Q: What is the target, and where does the binder sit?

A: It is a bacterial VOC domain-containing protein. The site spans an acidic helix, neighbouring strands bearing aromatic side chains, and nearby loops. All structures and binding effects here are computed predictions, with no experimental measurements behind them.

Q: Here is the target: MTPAALLVHVPDVEAGLDWYQKAFPMAELVYLPDYDFTLLRLGDFVIELVQADAKVSNGKSGTVLYWLTDNLQTRIEELCALGAKLYRGPLDIEDGMIMLQLEDPFGNLIGLRGRKK

And here is the starting nanobody: QVQLQESGGGLVQAGGSLRLSCAASGRTSDLKRMGWFRKAPGKEREFVAAIRLRGGTIYYADSVKGRFAFSRDNAKNTVYLQMNSLKPEDTAVYYCVAASESSSRMAGEEYYNYWGQGTQVTVSS

This is the structural model for those sequences.
């Protein structure tokens, strides 16, 4: 099995697409006409911004996706400049790595991990 | 409320060009998307193109991609559809549309709550 997609539930899809494209500029914004759907593509992996509703909502419980980066401090600063806030951590982990969670402007969590330097 | 006013329709020979305009007035600050649909005789309404006003990303139906160019003048709350390499199959009433509600989808008429009166485009062979 191979990871294929992350669904991010947001109260405003227009704002979600705009924010996530800025937060993850390595991702390509792609419209799929046959399915009438817009997503952010990272090679074979996709991020889908989906309208939150009474059945599925945005929030901090359950699963958090972690992003590995060589530029951890820079990425933290960039995301916070876009309006993300530190939610949990930093926590030291093996091999000189740290990890932490940021809260996006919609109330979802983004995990980051990387070396301190 | 939002009012949409189309202009620029007309008669043109195949291979020709037309430029449609749509001016939005009223409570335009709440708009999230603007776009174009068309209705040809004997066919259902068809999505042509739209823009997400936040971010400025433009989306086209496959049938017009590469021939039609969507653009926007933010200062005038106006969108344009430059239609090049027109074919008889492009003959339709073209409707300016707008939406005040968010959606991950663009191509269904149900995703737009404001509609212009339409402007006729006729492409002769």
């Amino acid at each position: 099995m191979t990871p294929a997609a992350l669904l991010v539930h947001v109260p405003d899809v227009e704002a979600g697409l705009d924010w996530y494209q800025k937060a993850f500029p390595m991702a390509e914004l792609v419209y799929l006409p046959d399915y009438d759907f817009t997503l952010l593509r990272l090679g074979d992996f996709v991020i889908e911004l989906v309208q939150a509703d009474a059945k599925v909502s945005n929030g901090k419980s359950g699963t958090v996706l972690y992003w590995l980066t060589d530029n951890l401090q820079t990425r933290i600063e960039e995301l916070c400049a876009l309006g993300a806030k530190l939610y949990r951590g930093p926590l030291d982990i093996e091999d000189g790595m740290i990890m932490l969670q940021l809260e996006d402007p919609f109330g979802n969590l983004i995990g980051l991990r990387g070396r301190k330097k | 409320q939002v009012q949409l006013q189309e202009s620029g329709g007309g008669l043109v020979q195949a291979g020709g060009s037309l430029r449609l305009s749509c001016a939005a007035s009223g409570r335009t600050s709440d708009l999230k998307r603007m776009g174009w649909f068309r209705k040809a005789p004997g066919k259902e309404r068809e999505f042509v193109a739209a823009i997400r006003l936040r971010g400025g990303t433009i989306y086209y139906a496959d049938s017009v991609k590469g021939r039609f160019a969507f653009s926007r003048d933010n200062a005038k709350n106006t969108v344009y559809l430059q239609m090049n390499s027109l074919k008889p199959e492009d003959t339709a009433v073209y409707y300016c549309v707008a939406a005040s509600e968010s959606s991950s989808r663009m191509a269904g008429e149900e995703y737009y709550n404001y509609w212009g009166q339409g402007t006729q485009v006729t492409v002769s062979s």

Numbering each chain sequentially, how do they meet?

A: The binder's Lys32 and Arg33 in CDR1, with Arg52 and Arg54 in CDR2, form salt bridges to the target's Asp12, Glu14 and Asp18. CDR3 lies against target Asp12, Asp36, Phe37 and Gln51. Each mutant is made from the baseline, the best design so far, and compared with it.

Q: The binder's Ser104, in CDR3, rests against target Phe37. Does Ser104 to Gly disrupt association?

A: Yes, predicted association is badly disrupted, so serine stays. No reliable pose emerges; glycine may leave the loop too flexible.

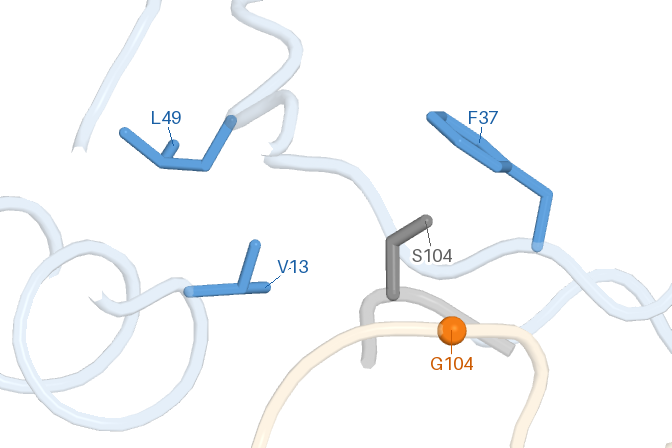
Ser104 to Gly, overlaid on the baseline pose, with the old side chain gray, the new residue orange, and target Val13, Phe37 and Leu49 blue. The close-ups each come from a single predicted structure, whose polar contacts are dashed; some don't hold up in repeat predictions, and the text doesn't count them.

Q: Its neighbour Ser103 only grazes target Val13 and Glu14. Would Ser103 to Asp hurt the binder's grip?

A: Yes, it is expected to weaken binding and is dropped. The mutant's placement is uncertain, but added negative charge plausibly suits this acidic site poorly.

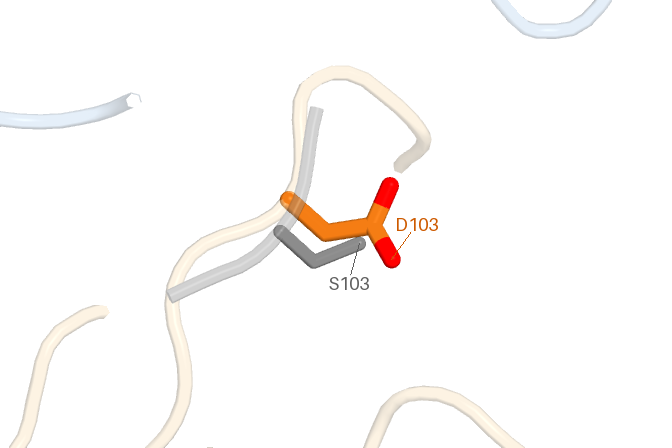
Ser103 to Asp, with no target residue near enough to draw.

Q: Ala107 in CDR3 touches target Asp36 and hydrogen-bonds to it through the backbone. Would Ala107 to Asn hurt how the binder sticks?

A: No, no real effect is predicted, and alanine stays. Both contacts persist, as fits a bond that needs no particular side chain.

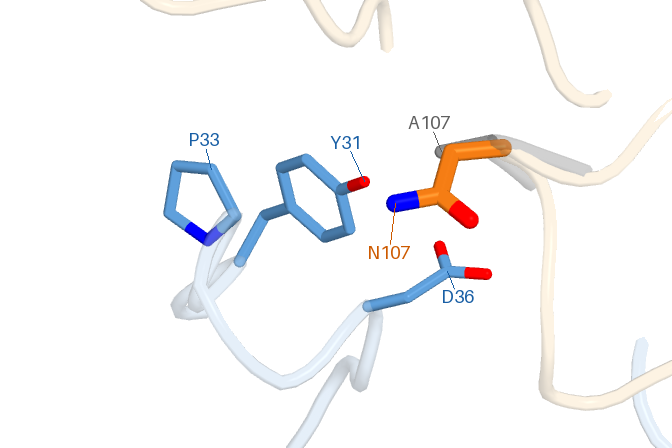
Ala107 to Asn, beside target Tyr31, Pro33 and Asp36.

Q: Gly55 in CDR2 hardly reaches target Asp18. Does the Gly55 to Ile mutant bind less well than the baseline?

A: No, it is predicted to bind better and becomes the baseline. Isoleucine settles against target Leu17 and Asp18, probably covering nonpolar surface that glycine leaves open. Elsewhere, binder Ser102 and Ser104 gain hydrogen bonds to the target backbone and Met106 meets target Tyr31, while Arg33 loses its packing against target Glu14.

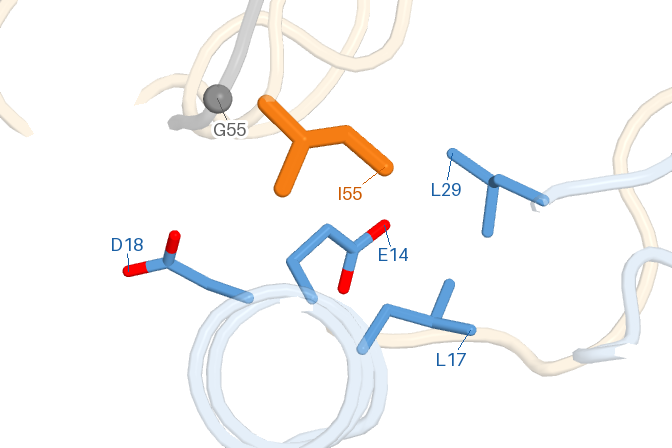
Gly55 to Ile, with target Glu14, Leu17, Asp18 and Leu29.

Q: Next door, Arg54 lies along target Glu14, Ala15 and Asp18, forming a salt bridge with Asp18. Would Arg54 to His be worth keeping?

A: No, modelled binding declines sharply. Histidine retains only the Glu14 contact. Shorter and mostly uncharged, it presumably cannot replace arginine's reach to Asp18.

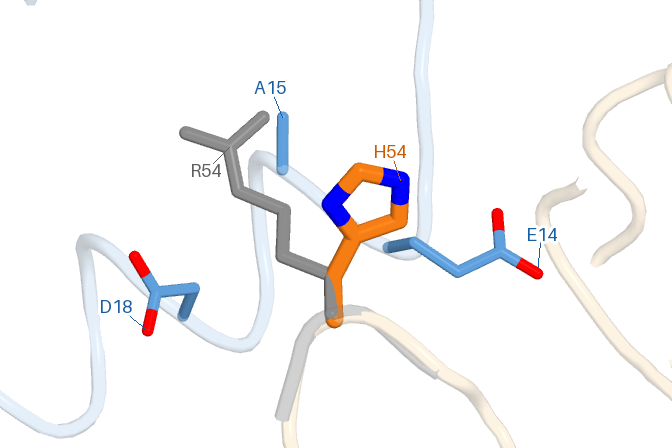
Arg54 to His, with target Glu14, Ala15 and Asp18.

Q: Tyr59 in CDR2 contacts target Tyr31 and Thr38. In CDR3, Ser102 touches target Asp12 and hydrogen-bonds to Glu14, Gln51 and the Val13 backbone, while Gly108 skims target Asp36. Does combining Tyr59 to Leu, Ser102 to Val and Gly108 to Arg disrupt association?

A: Yes, severely in the prediction, so none is kept. There is no dependable pose, and this mutant alone cannot apportion blame.

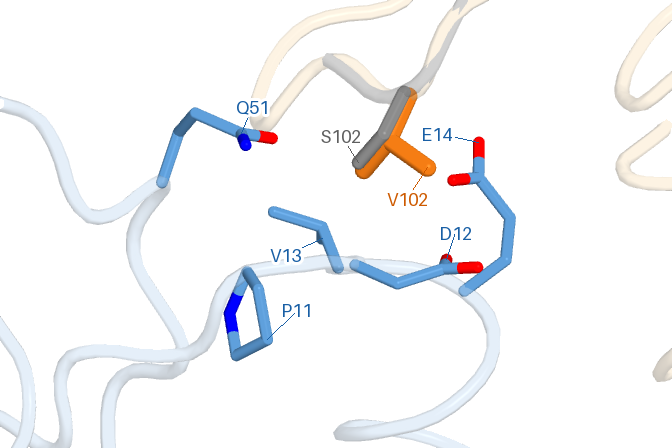
Ser102 to Val from the triple mutant, overlaid on the baseline pose near target Asp12, Val13, Glu14 and Gln51.

Q: Starting from those same serine contacts, would Ser102 to Val alone hurt the grip?

A: Yes, computed binding weakens greatly, again without a trustworthy pose, and serine stays. Valine lacks the hydroxyl and adds branched bulk in what seems a tight polar spot. This swap could suffice to explain the triple mutant, though that does not clear the other two.

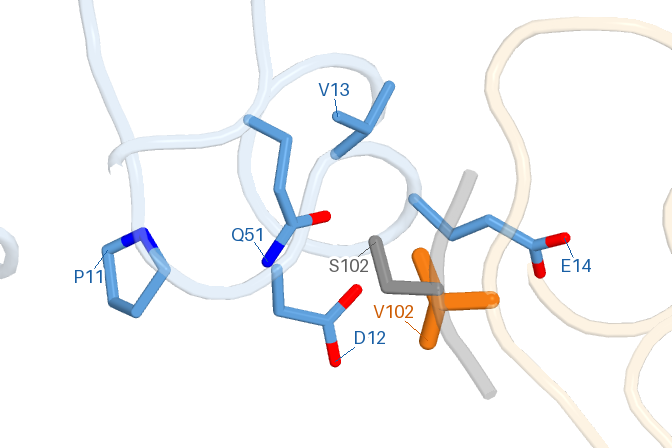
Ser102 to Val, with target Asp12, Val13, Glu14 and Gln51.

Q: Back at the binder's Ala107, which sits against target Asp36, would Ala107 to Gly hurt sticking?

A: Yes, it is predicted to hurt, so alanine remains. The backbone bond survives, but packing against Asp36 goes, as does binder Met106's contact with target Tyr31. Since asparagine is tolerated, having some side chain probably helps seat the loop.

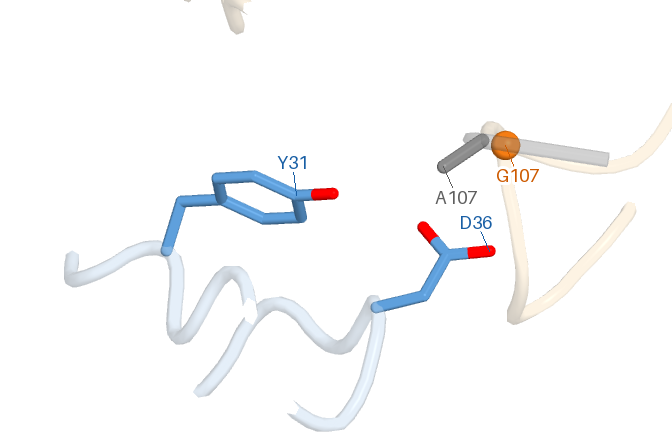
Ala107 to Gly, with target Tyr31 and Asp36.

Q: The binder's Ile55 leans on target Leu17 and Asp18. Does the Ile55 to Leu mutant bind less well?

A: No, it binds better in the model and is the new baseline. Leucine touches the same residues, so its own contacts do not explain the gain. Its shape may let the binder settle differently: Arg52 and the Ser104 backbone gain hydrogen bonds to target Thr38, and Arg105 meets target Phe37, although Ser104 loses its bond to target Gln51.

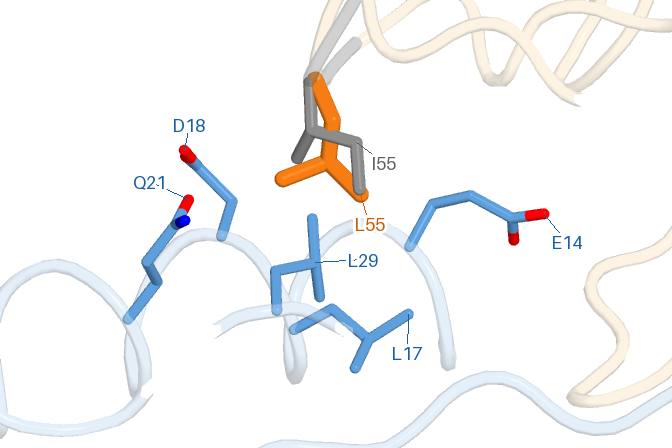
Ile55 to Leu, with target Leu17, Asp18, Gln21 and Leu29.

Q: The binder's Ser104 now touches target Phe37 and bonds to the backbones of Thr38 and Leu49. Would Ser104 to Asn be worth keeping?

A: Not especially; predicted binding barely changes, and the baseline stands. Asparagine keeps those contacts and adds one with target Val13, suggesting room for a slightly larger polar group.

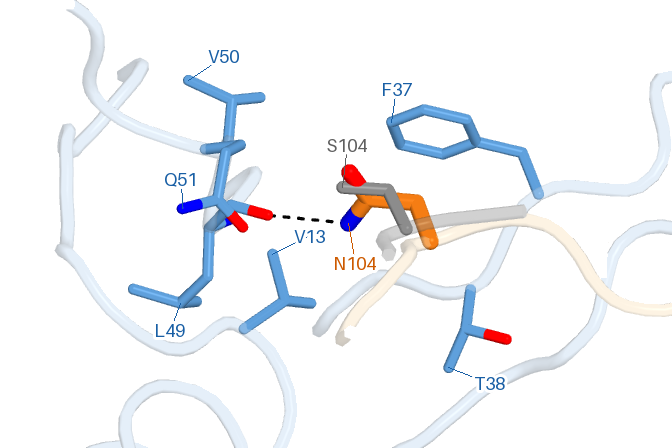
Ser104 to Asn, with target Val13, Phe37, Thr38 and Leu49.

Q: Binder Arg54 bridges to target Asp18, Tyr59 touches target Tyr31, and Ala107 holds target Asp36. Does combining Arg54 to Trp, Tyr59 to Gln and Ala107 to Leu disrupt association?

A: Yes, modelled association is disrupted, and the set is dropped. Glutamine and leucine preserve their positions' contacts, but tryptophan touches only target Ala15, and binder Arg52 loses contacts too. The missing salt bridge is a likely contributor, though it is not isolated here.

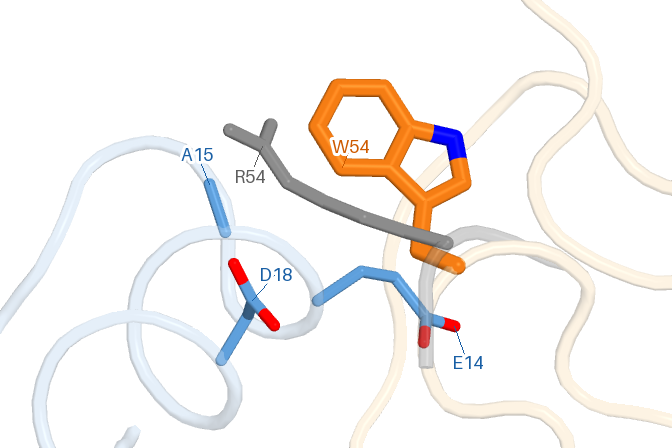
Arg54 to Trp, with target Glu14, Ala15 and Asp18.

Q: The binder's Ser103 lightly brushes target Val13, Glu14 and Gln51. Would Ser103 to Leu hurt the grip?

A: Yes, it is expected to weaken binding greatly, so serine stays. No pose is convincing. With aspartate also unfavorable, this position may need a small residue despite making so little contact.

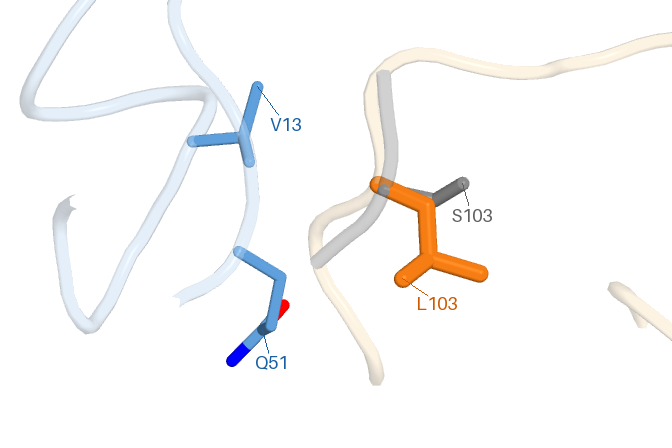
Ser103 to Leu, with target Val13 and Gln51.

Q: Binder Arg54 pairs with target Asp18, Ser102 bonds to target Val13 and Gln51, and Ser104 to target Thr38 and Leu49. Would Arg54 to Ile, Ser102 to Asn and Ser104 to Trp together hurt sticking?

A: Yes, they are predicted to hurt badly and are discarded. The binder cannot be placed reliably. Lost charge and a crowded CDR3 are both plausible causes.

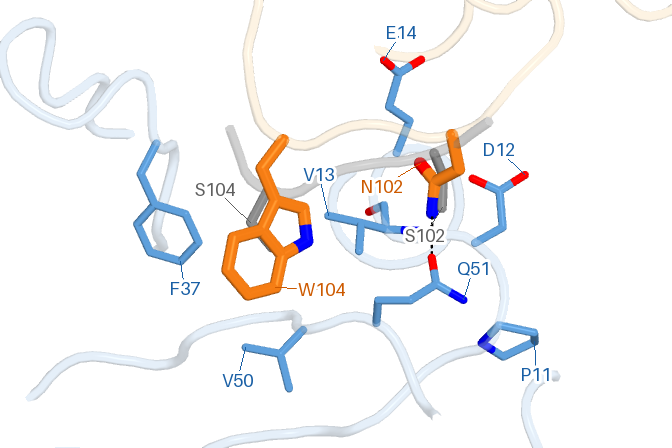
Ser104 to Trp and Ser102 to Asn, with target Asp12, Val13, Phe37 and Gln51.

Q: Take binder Ser104 again, against target Phe37 and bonded to Thr38 and Leu49. Does the Ser104 to Leu mutant bind less well?

A: Yes, less well by prediction, so it is not kept. Leucine contacts target Val13, Leu17, Thr38 and Leu49, but gives up Phe37 and the hydrogen bond to Leu49. Binder Ser102 also trades its bond to target Gln51 for others. Extra nonpolar contact apparently cannot replace the polar fit.

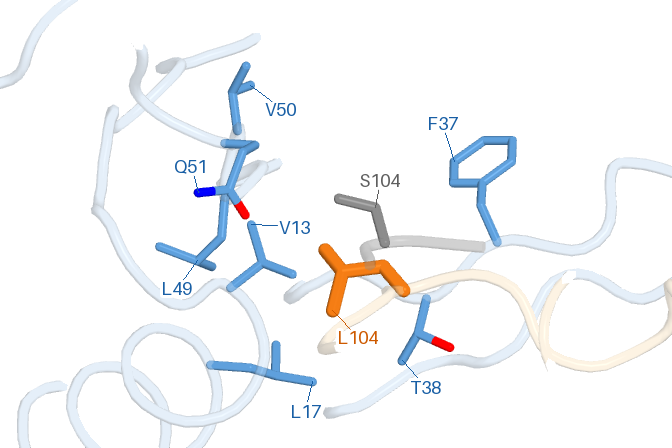
Ser104 to Leu, with target Val13, Leu17, Phe37, Thr38 and Leu49.

Q: Binder Leu55 covers target Leu17 and Asp18, Ser104 has those same strand contacts, and Met106 in CDR3 touches target Tyr31 with a backbone bond to Asp36. Would Leu55 to Ile, Ser104 to Asn and Met106 to His together be worth keeping?

A: Yes, predicted binding improves, making this the baseline. Isoleucine and histidine retain their positions' contacts, while asparagine adds a hydrogen bond to the target's Thr38 backbone. Binder Tyr59 gains a bond to Thr38 as Arg52 loses one. Histidine's ring may suit Tyr31, but that swap never appears alone, so the credit belongs to the combination.

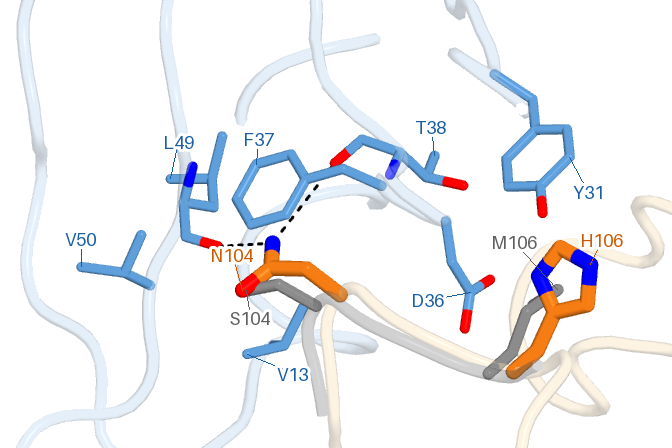
Ser104 to Asn and Met106 to His, with target Tyr31, Asp36, Phe37, Thr38 and Leu49.

Q: Which design is best overall?

A: That last mutant, which differs from the start by Gly55 to Ile, Ser104 to Asn and Met106 to His. It is predicted to bind far better than the start, with a confidently modelled interface.

Its sequence is: QVQLQESGGGLVQAGGSLRLSCAASGRTSDLKRMGWFRKAPGKEREFVAAIRLRIGTIYYADSVKGRFAFSRDNAKNTVYLQMNSLKPEDTAVYYCVAASESSNRHAGEEYYNYWGQGTQVTVSS

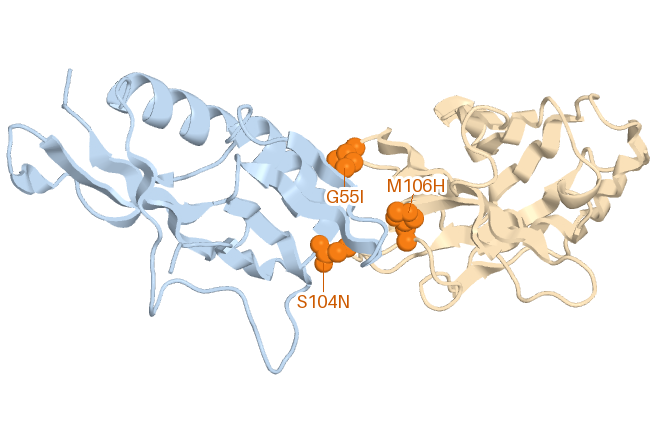
The final complex, with the target pale blue, the binder pale orange and side chains that differ from the start as orange spheres.

Q: What does this target want from a binder?

A: The predictions favor positive side chains at binder positions 32, 33, 52 and 54, facing target Asp12, Glu14 and Asp18, though only Arg54 is probed by swaps. Beside them, isoleucine or leucine at 55 covers target Leu17, and binder Tyr59 meets target Tyr31 and Thr38.

In CDR3 they favor serines at 102 and 103, and serine or asparagine at 104 to bond with the target's strand backbone. Histidine or methionine at 106 lies against target Tyr31, and alanine or asparagine at 107 against Asp36. They argue against giving up the Arg54 salt bridge, placing glycine at 104 or 107, adding negative charge at 103, or putting larger nonpolar side chains at 102 through 104.